A tyrosine set among leucines and an isoleucine offered a hydrogen-bonding hydroxyl on an otherwise greasy stretch of the target, the Pasteurellaceae addiction module toxin RelE. A 63-residue minibinder lay against this surface with two helices.

Target sequence: MQKIFKTKAFEKFARKAQISDEILLEAIYRANQGLIDADLGHFIIKQRIATNGRGRSGSYRMIIFYQINNRSYFVAGFAKNQQENLSAAEFIALKALSKIYQQLTDDELNLLLQNNKLIEIKQEISDDE

Starting binder: GEKERKEAIKKVEGILKTYNKILKKAKDIEENGEELSEVVKFAVAQSKYKKEVFTERLKKLKQ

Computed backbone of the complex, before any changes:
Amino acid sequence: MQKIFKTKAFEKFARKAQISDEILLEAIYRANQGLIDADLGHFIIKQRIATNGRGRSGSYRMIIFYQINNRSYFVAGFAKNQQENLSAAEFIALKALSKIYQQLTDDELNLLLQNNKLIEIKQEISDDE
Amino acid sequence: GEKERKEAIKKVEGILKTYNKILKKAKDIEENGEELSEVVKFAVAQSKYKKEVFTERLKKLKQ
Repeated sequence: MQKIFKTKAFEKFARKAQISDEILLEAIYRANQGLIDADLGHFIIKQRIATNGRGRSGSYRMIIFYQINNRSYFVAGFAKNQQENLSAAEFIALKALSKIYQQLTDDELNLLLQNNKLIEIKQEISDDE
Repeated sequence: GEKERKEAIKKVEGILKTYNKILKKAKDIEENGEELSEVVKFAVAQSKYKKEVFTERLKKLKQ
């Protein structure tokens, strides 16, 4: 089972934007089915918020470090009107960060979790869908 | 072994250099009077928050 995390900074963004963990998990589910809004290479994807038909679906973008050793990380989120495309400098920064995640040992990952620098998104198997 | 420890030190030093480079780039942007983009703000936050963890790991590896 793929493990899914969010950075502390992304968690703050998601709470402010009222983006639930369920919506984040759905974005990963769609990516697992090949429904990726933009694949930027270097384990970096950009996804839109999955819509429930309520009018917020096109407002936010998420940057995800996707499928690094069966792990995915939500690392940035922003409104569409704040940023349409990544600059070269932004992409260089994201690549450098992705490379760090590609190199994380289990011990290093656990240190980040224990220090609340990463938060695991709990995945429940439930009869209630 | 000693070889594995030295390689771990080099790796963690590389990680810290990356965080510091991102933080310096953000500082340079602000000193030029420019606003940080949202992506850069997230990169700064991630670098700042995680630098502490890897600084402590480096100390333990060098003991």

All complexes were modeled, and all binding outcomes were predicted from them rather than measured. Each candidate introduced mutations into the best binder so far, called the parent sequence.

## Candidate 1

Thr18His, Ser37Tyr and Glu38Asn replaced residues that had, respectively, touched RelE Ala96 and Ile100, hydrogen-bonded to its Glu90, and rested against its Phe78 and Gln82. Incorporating them reduced predicted affinity. No reliable pose emerged, so the cause remained unclear.

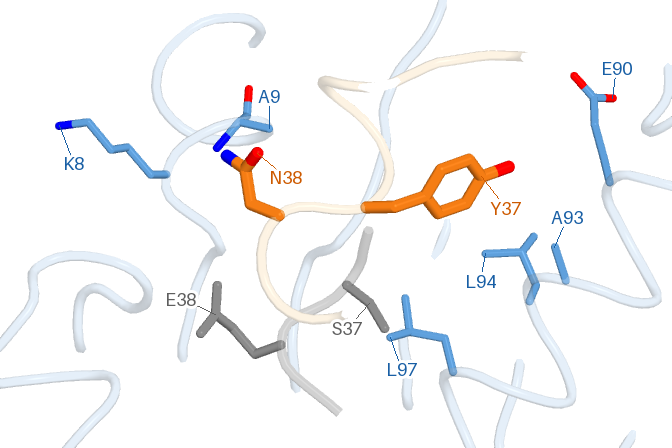
Ser37Tyr and Glu38Asn near RelE Glu90, Leu94 and Leu97, with the parent overlaid on the new pose (old side chains gray, new orange, target residues blue). The close-ups each come from a single predicted structure, whose polar contacts are dashed; some don't hold up in repeat predictions, and the text doesn't count them.

## Candidate 2

Ala43Phe enlarged a second-helix residue that had grazed RelE Ala93 and Leu97. Introduced into the parent sequence, it produced a loss in predicted binding. The ring's placement was uncertain, but it may have been too bulky for the space.

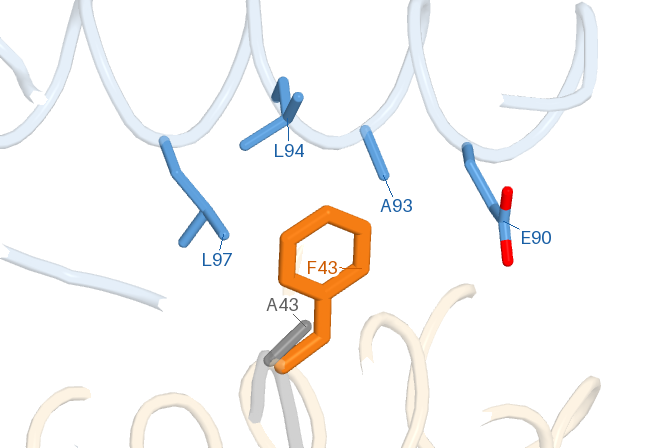
Ala43Phe beside RelE Glu90, Ala93, Leu94 and Leu97.

## Candidate 3

Lys11Ala removed a salt bridge to RelE Glu108 and a hydrogen bond to its Gln103 backbone, while Glu52Arg reversed a charge paired with RelE Lys117. This form of the binder was predicted to grip less tightly. Poorer charge matching was plausible, though no dependable pose confirmed it.

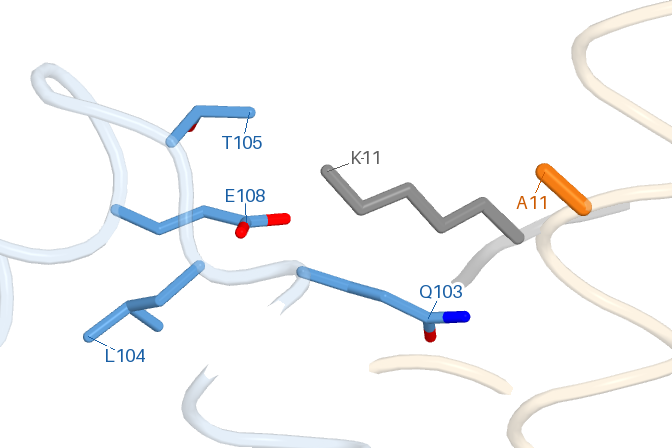
Lys11Ala near RelE Gln103 and Glu108.

## Candidate 4

Ser37Lys, Val39Tyr and Val53Tyr altered the loop serine bonded to RelE Glu90 and two valines, one against RelE Phe78 and Leu86, the other against its Leu111 and Leu112. With these in place, modeled engagement worsened. The geometry was unresolved, but the tyrosines may have crowded sites suited to smaller residues.

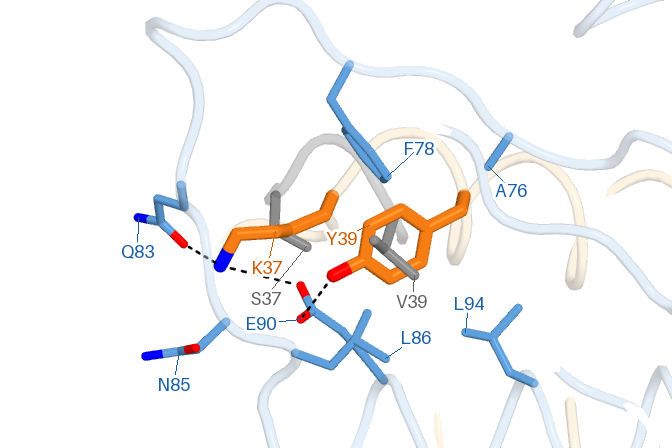
Val39Tyr and Ser37Lys near RelE Phe78, Leu86 and Glu90.

## Candidate 5

Lys11Gln neutralized a partner of RelE Glu108, Lys25Leu changed a position without steady contact, and Ser47Ile enlarged one that had brushed RelE Leu97. Placed in the parent sequence, they shifted predicted binding unfavorably. No trustworthy pose showed why, and the starting binder remained the parent.

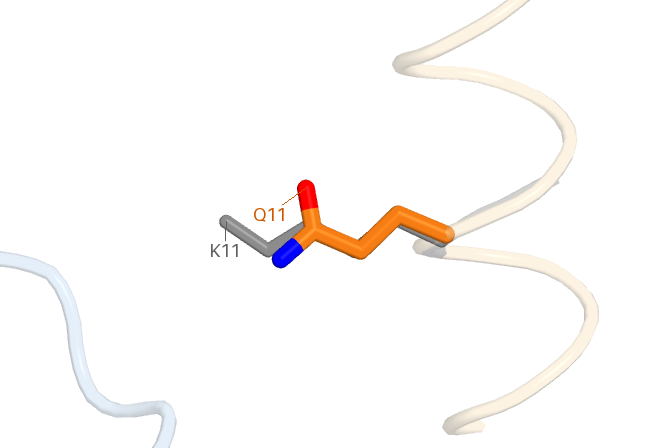
Lys11Gln, with the parent overlaid on the new pose and no target residue within drawing range.

## Candidate 6

Arg57Tyr replaced a second-helix arginine that had formed a salt bridge with RelE Glu108. For this binder, computed association was strongly favored, and it became the parent sequence. The tyrosine lay against RelE Glu108 and also reached Leu111, suggesting that covering nonpolar surface was worth more here than the ion pair.

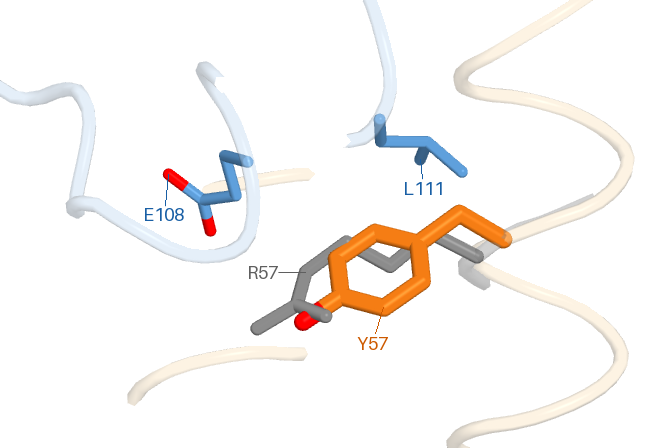
Arg57Tyr beside RelE Glu108 and Leu111.

## Candidate 7

Val40Ala trimmed a residue skimming RelE Glu90, and Phe42Gln replaced a ring lying on RelE Ala9, Phe13, Ala76 and Gly77. Incorporating both greatly boosted predicted affinity, and they were carried forward. The glutamine kept most of that packing and hydrogen-bonded to the RelE Gly77 backbone, while the alanine remained marginal. Satisfying a strand's polar backbone may have helped, but neither mutation was tested alone.

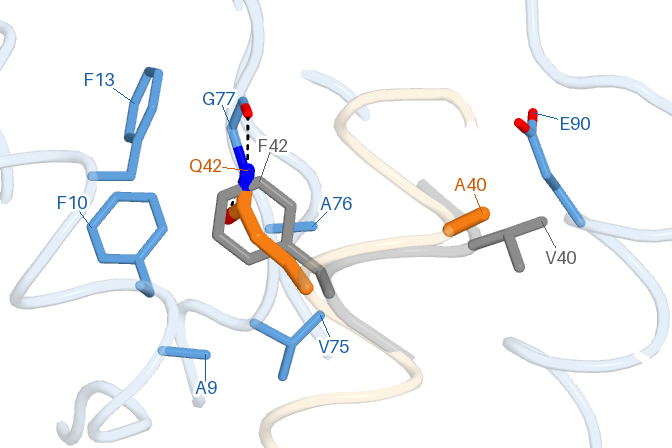
Phe42Gln and Val40Ala with RelE Phe13, Gly77 and Glu90.

## Candidate 8

Ile15Val shortened a first-helix residue resting on RelE Ile100. Introduced into the parent sequence, it produced essentially no change in predicted binding and was not kept. Valine still reached the same isoleucine, so the extra carbon appeared dispensable.

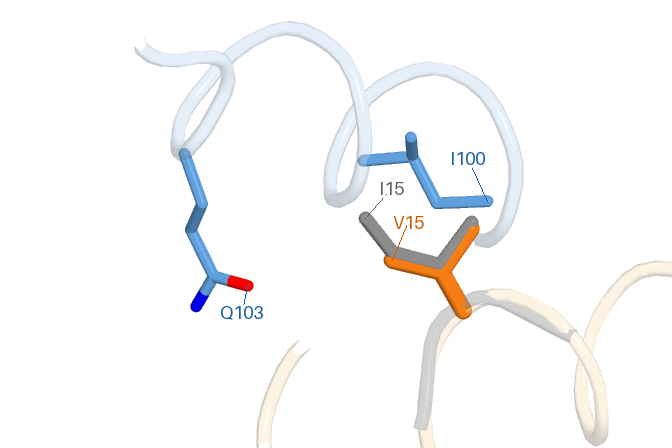
Ile15Val near RelE Ile100 and Gln103.

## Candidate 9

Tyr49Arg replaced a ring that had touched RelE Lys8, Ala9 and Lys117 and hydrogen-bonded to its Lys12. This form was predicted to grip about as tightly, and the parent stood. Arginine retained only the RelE Lys8 and Lys117 contacts, its long chain perhaps substituting for the ring despite the like charges.

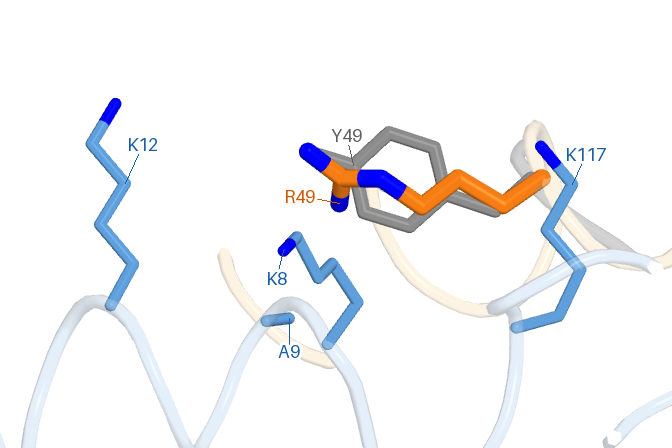
Tyr49Arg among RelE Lys8, Ala9, Lys12 and Lys117.

## Candidate 10

Ile15Trp enlarged the residue on RelE Ile100, and Gln46Trp replaced one that had touched RelE Leu97 and hydrogen-bonded to its Tyr101. With both in place, predicted engagement was worse. Yet binder Trp15 added contacts with RelE Gln103, Leu104 and Glu108, and binder Trp46 reached RelE Thr7, Phe65 and Val75. Although binder Phe54 left RelE Glu108, the contacts did not readily explain the loss.

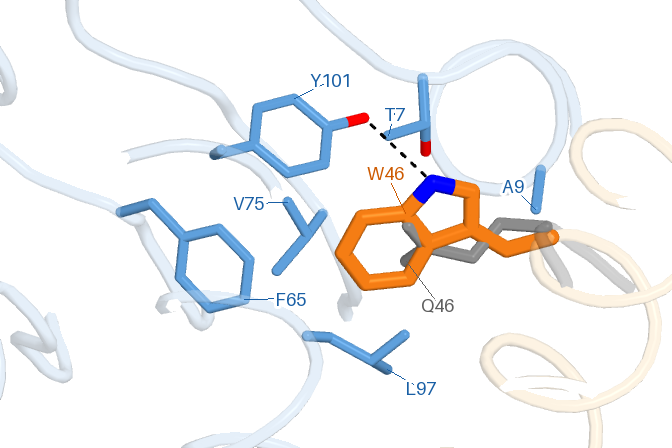
Gln46Trp among RelE Phe65, Val75, Leu97 and Tyr101.

## Candidate 11

Ile15Tyr put a phenol ring at the position facing RelE Ile100. Placed in the parent sequence, it shifted predicted binding favorably and was retained. The tyrosine spanned RelE Ile100 and Leu104 and hydrogen-bonded to its Glu108 and Gln103 backbone. These additions probably outweighed the salt bridge lost between binder Lys11 and RelE Glu108.

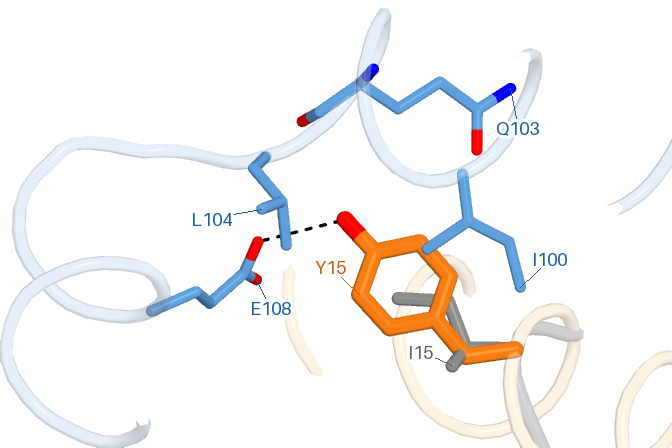
Ile15Tyr with RelE Ile100, Gln103, Leu104 and Glu108.

## Candidate 12

Lys11Ile removed a lysine still bonded to the RelE Gln103 backbone. For this binder, computed association was on par with the parent sequence, which stayed. Isoleucine made no lasting contact, suggesting that the lysine mattered little once binder Tyr15 served the same target residues.

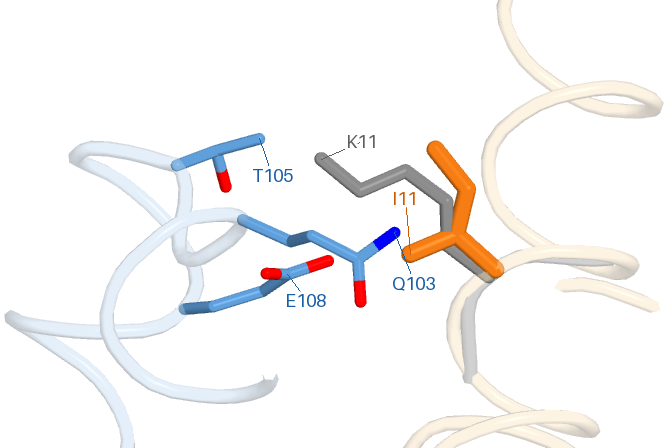
Lys11Ile near RelE Gln103, Thr105 and Glu108.

## Candidate 13

Lys11Arg exchanged that partner of RelE Gln103, Ala26Phe enlarged a residue without steady contact, and Ala43Ile extended one just reaching RelE Leu97. Incorporating all three raised predicted affinity, giving a new parent sequence. The arginine formed a salt bridge with RelE Glu108, the phenylalanine covered RelE Ala89, Glu90 and Ala93, and the isoleucine met RelE Glu90, Ala93 and Leu94. Binder Gln46 also moved its hydrogen bond from RelE Tyr101 to the Val75 backbone. Filling space over the target's small alanines plausibly helped, though no mutation could be credited individually.

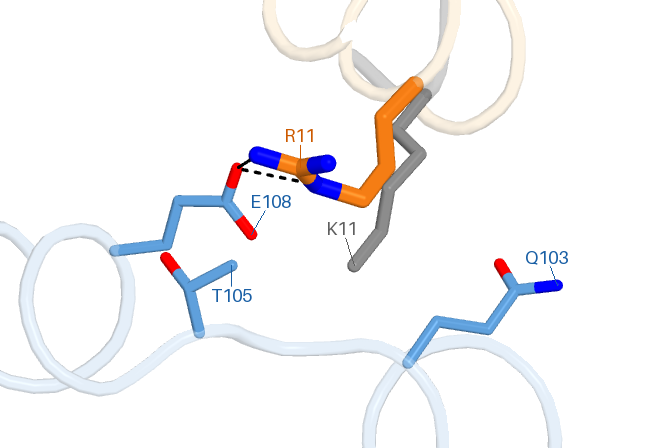
Lys11Arg near RelE Gln103, Thr105 and Glu108.

## Candidate 14

Glu52Ala removed a glutamate that by then only grazed RelE Lys117. Introduced into the parent sequence, it produced no net change in modeled binding and was not adopted. Alanine made no steady contact, implying that the charge had contributed little.

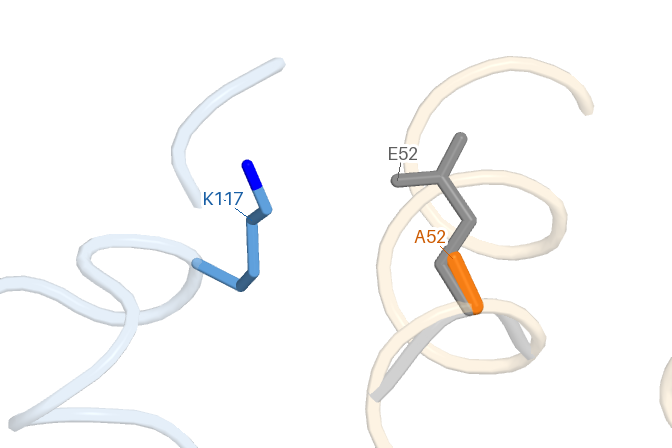
Glu52Ala beside RelE Lys117.

## Candidate 15

Val12Ile and Val39Ile lengthened one valine brushing RelE Glu108 and another seated against RelE Phe78, Gln83, Leu86 and Glu90. This form was expected to hold the target about as tightly, so the parent remained. The first isoleucine settled onto RelE Glu108 and the second kept the same partners, suggesting room for an extra carbon but little reward.

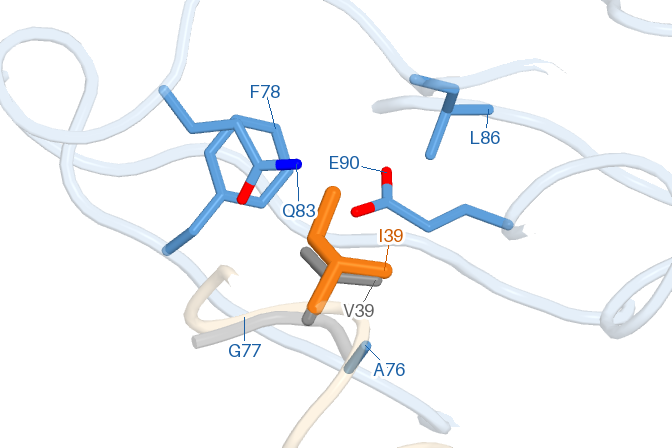
Val39Ile among RelE Phe78, Gln83, Leu86 and Glu90.

## Candidate 16

Ala40Lys, Gln42Ile and Ser47Phe changed residues that had, respectively, touched RelE Glu90, bonded to its Gly77 backbone and skimmed its Leu97. With these in place, the target was predicted to be engaged less well. The lysine paired with RelE Glu90 and the phenylalanine covered RelE Ala93 and Leu97, but the backbone bond vanished. Binder Thr18, Tyr19 and Ile22 also lost contacts with RelE Ala96 or Leu97, so the added bulk may have displaced the first helix.

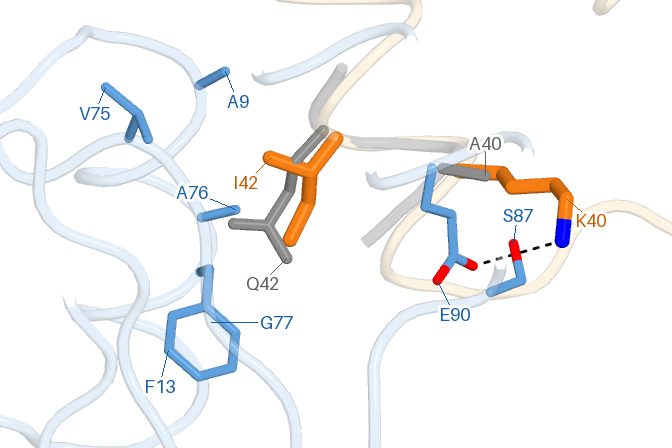
Gln42Ile and Ala40Lys with RelE Phe13, Gly77 and Glu90.

## Candidate 17

Val39Ile, Gln42Phe and Lys50Gln altered the valine against RelE Phe78 and the residues hydrogen-bonded to RelE Gly77 and Tyr101. Placed in the parent sequence, they left predicted binding about where it was and were not kept. The glutamine preserved the bond to RelE Tyr101, while the phenylalanine traded the backbone bond for wider packing that included RelE Phe10. New hydrogen bonds from binder positions 37 to 39 to RelE Gln83 may also have compensated.

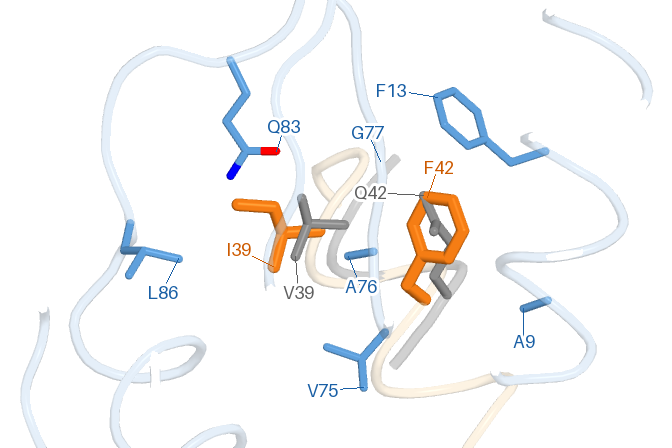
Gln42Phe and Val39Ile with RelE Phe13, Gly77, Gln83 and Leu86.

## The resulting binder

Candidate 13 was the best overall, with a confidently modeled interface and far better predicted binding than the start. It carried Lys11Arg, Ile15Tyr, Ala26Phe, Val40Ala, Phe42Gln, Ala43Ile and Arg57Tyr.

Final binder: GEKERKEAIKRVEGYLKTYNKILKKFKDIEENGEELSEVAKQIVAQSKYKKEVFTEYLKKLKQ

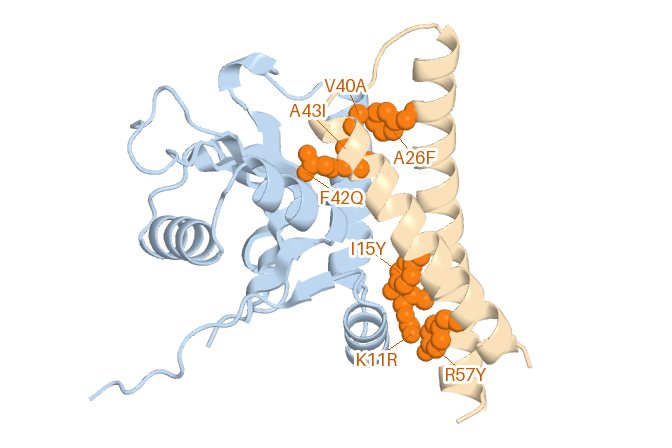
The final complex, with RelE pale blue, the binder pale orange and side chains differing from the start as orange spheres.

The predictions most clearly favored tyrosines at binder positions 15 and 57, covering the leucines around RelE Glu108. Within combined changes, they favored Ala40 with Gln42, and Arg11 with the hydrophobic Phe26 and Ile43. Binder Thr18, Tyr19, Ile22, Val53 and Phe54 supplied further packing on the target's helices, while the polar Gln46 and Lys50 supplied hydrogen bonds. Binder position 39 accepted valine or isoleucine, positions 49 and 52 tolerated change, and position 42 accommodated phenylalanine in one combination.

The predictions disfavored phenylalanine at binder position 43, along with combinations that placed aromatic rings at 39, 46 or 53 or enlarged Ser47. Extra bulk there was best avoided, even where it added contacts.